Mutations in a minibinder against chorismate mutase

The target was chorismate mutase from Alphaproteobacteria, with this sequence: MIGWRQPACLCLLIAGTATSAQADLFDLIDSRLEWMQDVAAFKHANDRPVEDLEREKVVIDKTLEQAALAGVDPDSAQLFFEAQIEAAKEIQSCWIERWTEDQTSVPESYADLTTEVRPALLDLGGQILDTLSDQPPVSTASQADFLDTVNVECLSDDSRAELFDSLTKVKHAQ

The starting minibinder had this sequence: NNGGEEDDEENEKIKKILDPIIKEGQAAVDELEKELEKKSGEEAEKIQAILKPMKKILMKLIQFLLLL

Structure prediction before any mutation:
Amino acid sequence: MIGWRQPACLCLLIAGTATSAQADLFDLIDSRLEWMQDVAAFKHANDRPVEDLEREKVVIDKTLEQAALAGVDPDSAQLFFEAQIEAAKEIQSCWIERWTEDQTSVPESYADLTTEVRPALLDLGGQILDTLSDQPPVSTASQADFLDTVNVECLSDDSRAELFDSLTKVKHAQ
Amino acid sequence: NNGGEEDDEENEKIKKILDPIIKEGQAAVDELEKELEKKSGEEAEKIQAILKPMKKILMKLIQFLLLL
Repeated sequence: MIGWRQPACLCLLIAGTATSAQADLFDLIDSRLEWMQDVAAFKHANDRPVEDLEREKVVIDKTLEQAALAGVDPDSAQLFFEAQIEAAKEIQSCWIERWTEDQTSVPESYADLTTEVRPALLDLGGQILDTLSDQPPVSTASQADFLDTVNVECLSDDSRAELFDSLTKVKHAQ
Repeated sequence: NNGGEEDDEENEKIKKILDPIIKEGQAAVDELEKELEKKSGEEAEKIQAILKPMKKILMKLIQFLLLL
């Protein structure tokens, strides 16, 4: 009976798939934010400002186009992606401030912005949109799981809470 | 990054070409989705078969523009 039990194997696969889908979203958000330390290292080494409002607007405008194509409500997606940008800027500013105050902590190397970081960020952003279109809206009951997964260094508790709040408001296009 | 200035100029030319193509493609998707709302059965399936690859191509073009 138990040695070749297809129902048990199928249940584990189904449970793993459902867990993977939810975990994938929060892991994708965390992974995208984890790249911000390399972005910060580039900006610090090159004396570049953290904020680039012109680039940020282009990214948002194109993300809205992608959200519409994916069947995600663009207005609600805009709020969430704007919150991700604000979180990203907070992480970058925090790292740059630490390195400015303690030069011995400055990393000797970092990922290349053009060939490694930007392609990864855009791919992760696309995967986040795909996941949002494929799943029910995120429930406010998922906050503890979100905070446990999205815990990137240099991101404040308030910003993590704001990011989650905006995430729960993302809805499918009607 | 000195080679970046020539790449930036070429990238801006590419963006100027692709932006209107993407906008026209999005408008075509919108028109087909309006037609889909009016259809059912085999006709709806045919429209969906056109829409699905159009959306995939547009998503990839937008992603390509963001890499420039």

All structures and binding effects here were model predictions, and experiments might show something different.

The first variant put threonine in place of Ile50, a residue on the binder's second helix with no steady target contact. The mutation was predicted to be harmless. Threonine made no lasting contact either, which probably explained the indifference, and the starting design remained the parent, the best design so far.

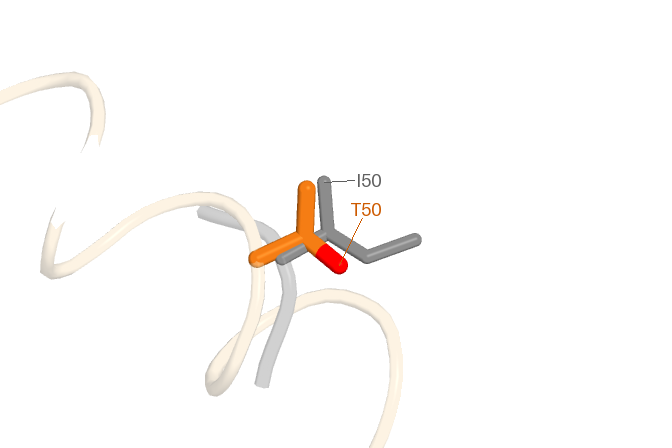
Threonine in place of Ile50, with the old side chain gray and the new one orange; target residues, blue in close-ups, were too distant to draw. These views use one predicted model apiece and draw its polar contacts as dashes; some don't hold up in repeat predictions, and the text doesn't count them.

Next came leucine in place of Gln26, on the first helix, where glutamine had rested against the target's Glu65. Predicted affinity increased sharply. Leucine kept that contact and also reached the target's Leu69, while the binder's Leu65 settled against the target's Lys62. A nonpolar side chain probably suited Leu69 and the carbon stem of Glu65 better than an amide did. This variant became the parent.

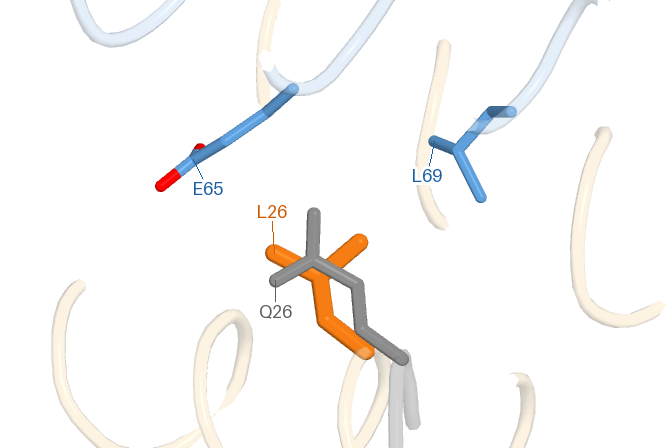
Leucine in place of Gln26, with the target's Glu65 and Leu69.

The following variant had phenylalanine in place of Leu26 and glycine in place of Met59. Both old residues touched the target's Leu69, with Leu26 also meeting Glu65 and Met59, from the second helix, meeting Gln66. The pair was expected to hurt badly, and the binder could no longer be placed reliably. The ring may have been too bulky, or glycine may have removed packing and loosened the helix.

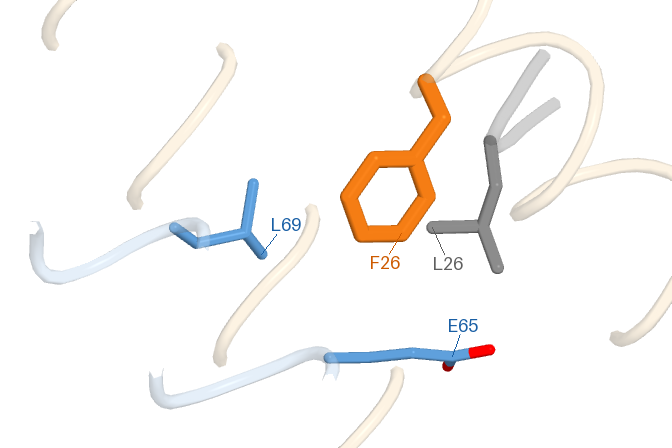
Phenylalanine in place of Leu26, with the target's Glu65 and Leu69.

The Leu26 parent then received glycine in place of Glu5, asparagine in place of Asp19, and isoleucine in place of Leu65. Glu5 had no regular partner, Asp19 formed a salt bridge with the target's Lys62, and Leu65 leaned on that same lysine. Together, the mutations were predicted to be helpful. Asn19 now hydrogen-bonded to Lys62, Ile65 still lay against it, and the binder's Gln63 gained contact with the target's Leu122. The fit around the lysine may have improved, though no single mutation could be credited. All three were carried forward.

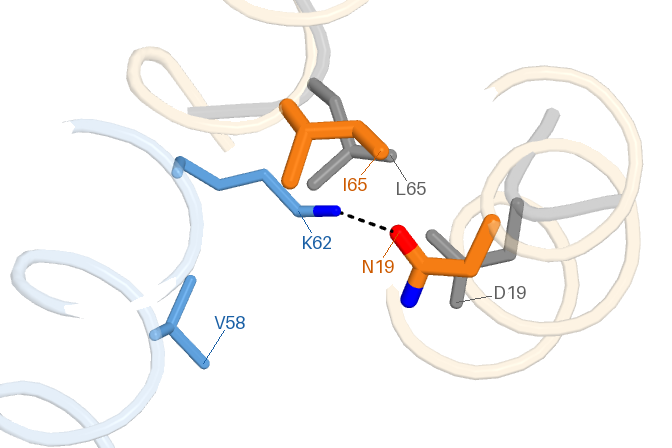
Isoleucine in place of Leu65 and asparagine in place of Asp19, with the target's Val58 and Lys62.

On this new parent, phenylalanine went in place of Ile62, a second-helix residue nestled among the target's Lys62, Glu65 and Gln66. Predicted affinity decreased steeply, and no trustworthy bound arrangement emerged. Since this mutation stood alone, it suggested that a space suited to isoleucine could not take a large, rigid ring.

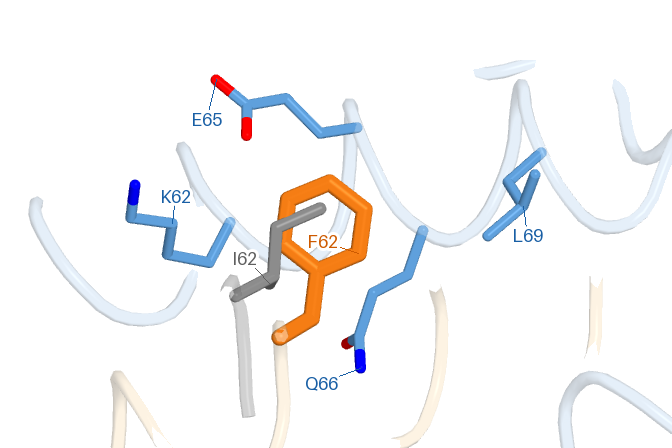
Phenylalanine in place of Ile62, with the target's Lys62, Glu65, Gln66 and Leu69.

Another variant combined phenylalanine in place of Leu26, lysine in place of Ile62, and methionine in place of Leu67. The first two old residues covered the patch around the target's Glu65, while Leu67, at the end of the second helix, touched its Arg118, Pro119 and Leu122. The set was predicted to be very harmful, leaving the binder's position uncertain. A positive charge beside the target's Lys62 was one plausible cause, and the ring at position 26 was another.

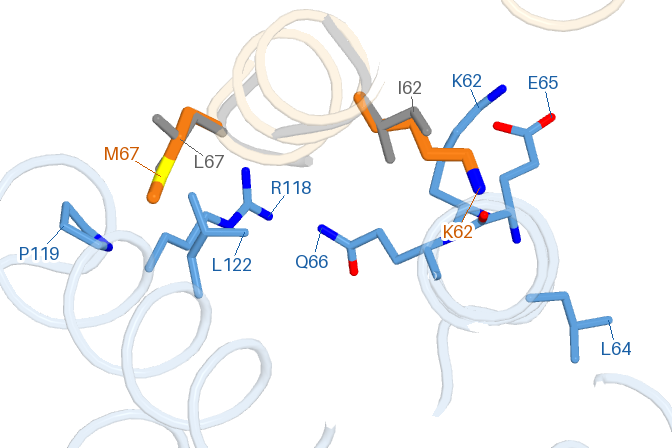
Methionine in place of Leu67 and lysine in place of Ile62, laid onto the parent's pose, with target residues including Lys62, Glu65, Gln66, Arg118 and Leu122.

Then came methionine in place of Leu26, isoleucine in place of Met59, and isoleucine in place of Leu67. In the parent, the first two shared the target's Leu69, and the third lay by its Arg118, Pro119 and Leu122. The result was a large decrease in predicted affinity. Met26 kept leucine's partners, Ile59 reached the target's Ala70 and Leu129, and the new isoleucines made backbone hydrogen bonds to its Gln66 and Arg118, respectively. However, binder positions 65, 66 and 67 lost their packing against Lys62, Leu122 and Pro119, in that order, and the binder's Lys15 approached the like-charged target residue Arg55. Those costs apparently outweighed the new contacts.

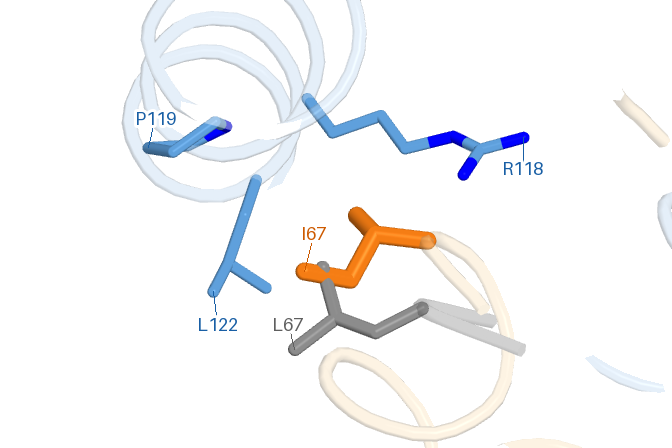
Isoleucine in place of Leu67, with the target's Arg118, Pro119 and Leu122.

The next variant carried arginine in place of Lys23, threonine in place of Val29, and asparagine in place of Ile62. Lys23 had no stable contact in this parent, Val29 touched the target's Leu69, and Ile62 sat against its Lys62, Glu65 and Gln66. These mutations were expected to hurt a great deal. Asn62 hydrogen-bonded to Glu65 and Gln66, but Thr29 let go of Leu69, Arg23 found no partner, and the binder's Gln63 lost the target's Leu122. Polar groups give up water on entering an interface, so the new bonds may not have repaid the loss of nonpolar packing. The parent was kept.

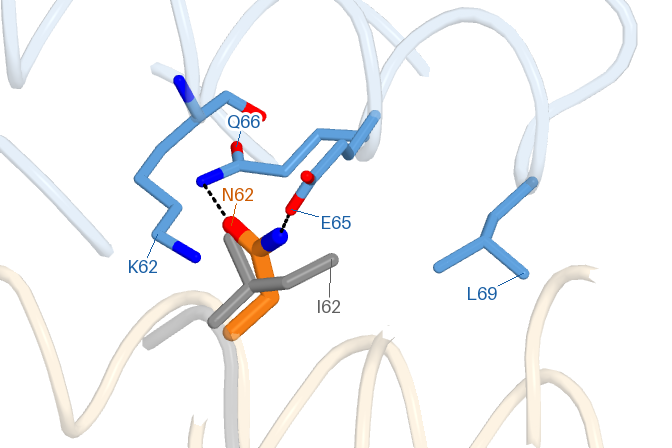
Asparagine in place of Ile62, with the target's Lys62, Glu65, Gln66 and Leu69.

Methionine in place of Lys15 was then paired with glutamate in place of Gln63. Lys15, on the first helix, only grazed the target's Val58, and Gln63, on the second, rested on its Leu122. Predicted affinity increased. Met15 packed against Val58, while Glu63 kept the Leu122 contact. Giving valine a nonpolar neighbor seemed the simplest explanation, although glutamate's charge could also have contributed. This variant became the parent.

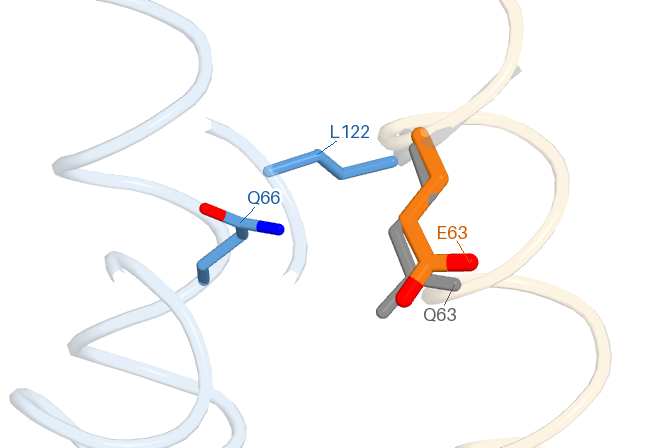
Glutamate in place of Gln63, with the target's Gln66 and Leu122.

Alanine in place of Glu37 changed a first-helix position away from the interface. Predicted affinity stayed about the same. Alanine also stayed clear of the target and presumably suited the helix, but it was not carried forward.

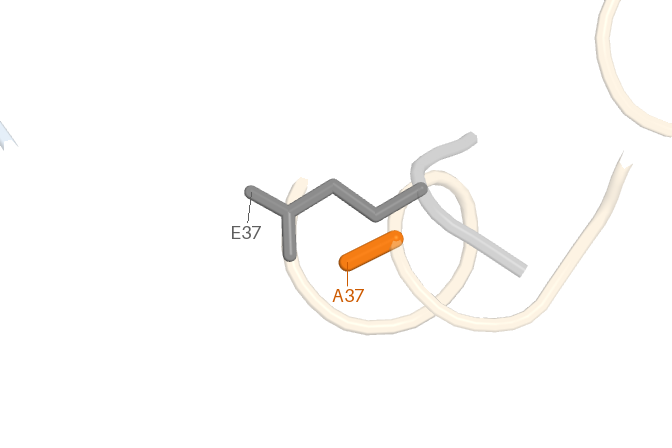
Alanine in place of Glu37, with no target residue near enough to draw.

Glutamine went in place of Gly3, in the binder's opening loop, which had no lasting hold on the target. This was predicted to be harmless. The added side chain found no steady partner, and the parent stayed as it was.

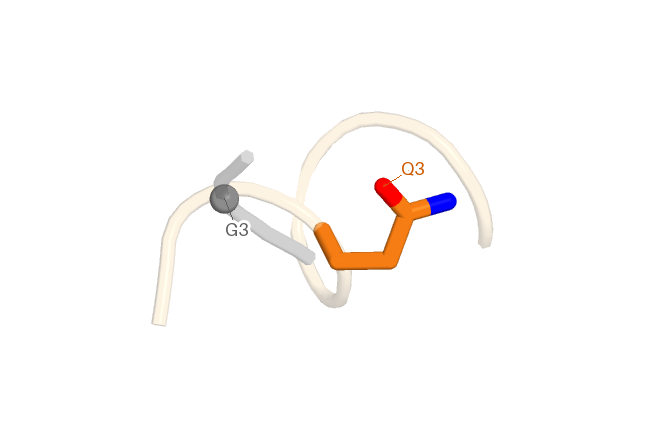
Glutamine in place of Gly3, with the parent laid onto the new pose and no target residue within drawing range.

A further variant had serine in place of Gly4 on the first helix, with methionine in place of Lys46 and glycine in place of Lys60 on the second. None of the old residues consistently touched the target. The combination was predicted to be severely harmful, and it gave no dependable binding pose. The contacts did not explain this, though an effect on the binder's own fold was possible.

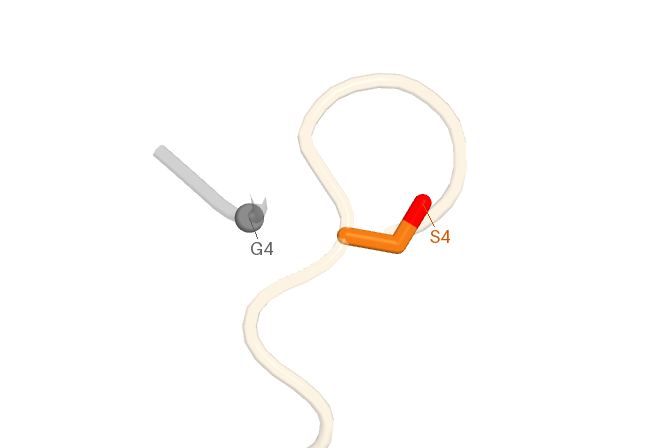
Serine in place of Gly4, with no target residue close enough to show.

Glycine in place of Lys60 appeared again, now with glutamine in place of Gly3 and methionine in place of Glu10 on the first helix. All three positions lacked steady target contacts. This set was expected neither to help nor to hurt, and it was not kept. The new residues gained no partners, and the result suggested that Gly60 alone had not caused the preceding loss.

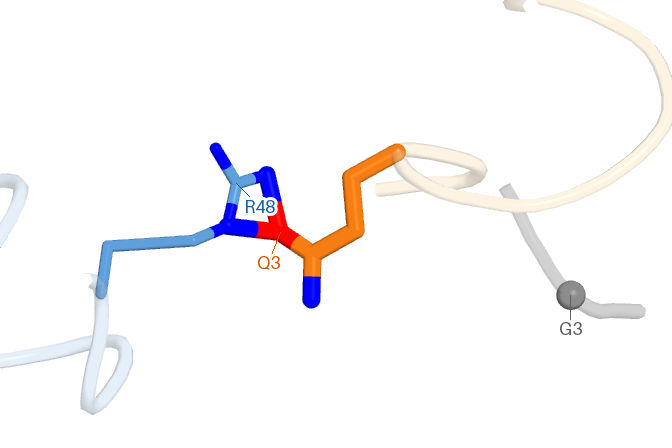
Glutamine in place of Gly3, with the parent laid onto the new pose and the target's Arg48.

At the binder's C-terminus, asparagine went in place of Leu68, which had made a backbone hydrogen bond to the target's Arg118. Predicted affinity decreased. The binder shifted, and Asn68 only brushed the target's Arg55 and Arg118. The leucine side chain may have helped position the backbone for that bond, and it was retained.

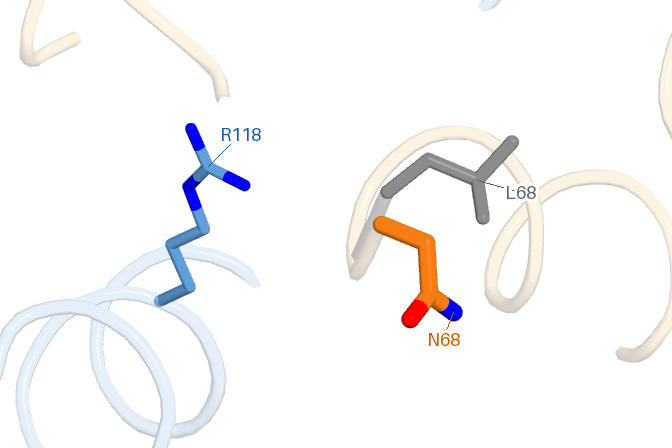
Asparagine in place of Leu68, with the target's Arg118.

Serine in place of Lys39 altered the loop between the helices, where lysine had no regular target partner. Predicted affinity was essentially unchanged, probably because serine had none either, and the parent stood.

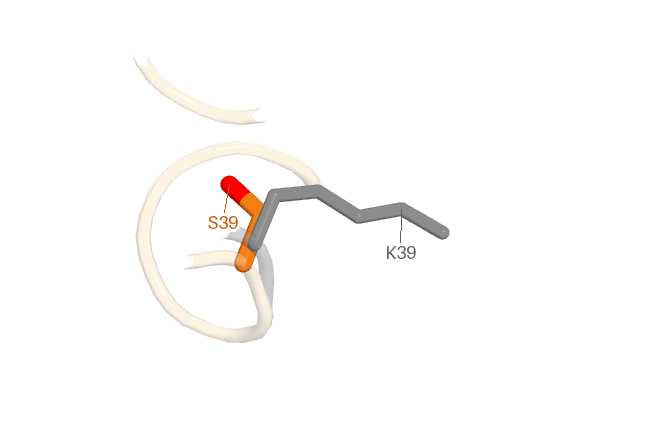
Serine in place of Lys39, with no target residue nearby to draw.

The best design overall was therefore the one carrying Gly5, Met15, Asn19, Leu26, Glu63 and Ile65. It had a confidently modelled interface and a predicted affinity far above that of the start.

Its sequence was: NNGGGEDDEENEKIMKILNPIIKEGLAAVDELEKELEKKSGEEAEKIQAILKPMKKILMKLIEFILLL

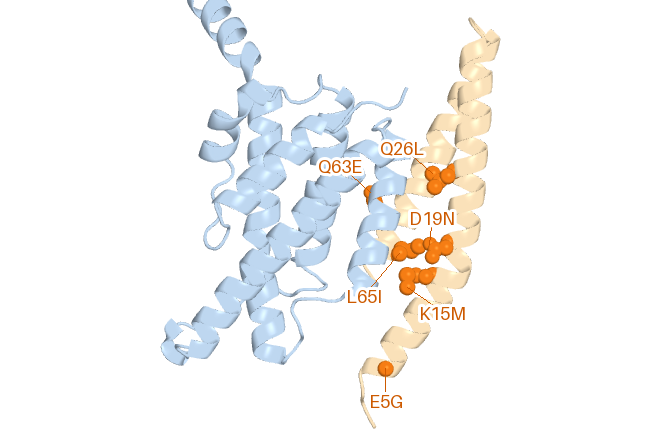
The whole final complex, with the target pale blue, the binder pale orange, and side chains differing from the start as orange spheres.

So what did this target want from a binder? The predictions favored well-fitted aliphatic side chains along its helices. The clearest cases were leucine at binder position 26, against Glu65 and Leu69, and isoleucine at 62, among Lys62, Glu65 and Gln66. The binder's Lys55, Leu58 and Met59 also surrounded the target's Leu69, its Leu66 and Leu67 covered the patch around Leu122, and Leu66 and Leu68 made backbone bonds to the target's Arg55 and Arg118. Favored only as parts of combinations were Met15 against the target's Val58, Asn19 and Ile65 around its Lys62, and Glu63 by its Leu122.

The predictions argued against phenylalanine at binder position 62 and asparagine at 68. With less certainty about the individual culprits, they also disfavored polar or charged residues at 62 and replacements for Leu26, Met59 and Leu67, even when hydrogen bonds were gained. Mutations confined to positions outside the interface brought no predicted benefit, and in combination they were not always harmless.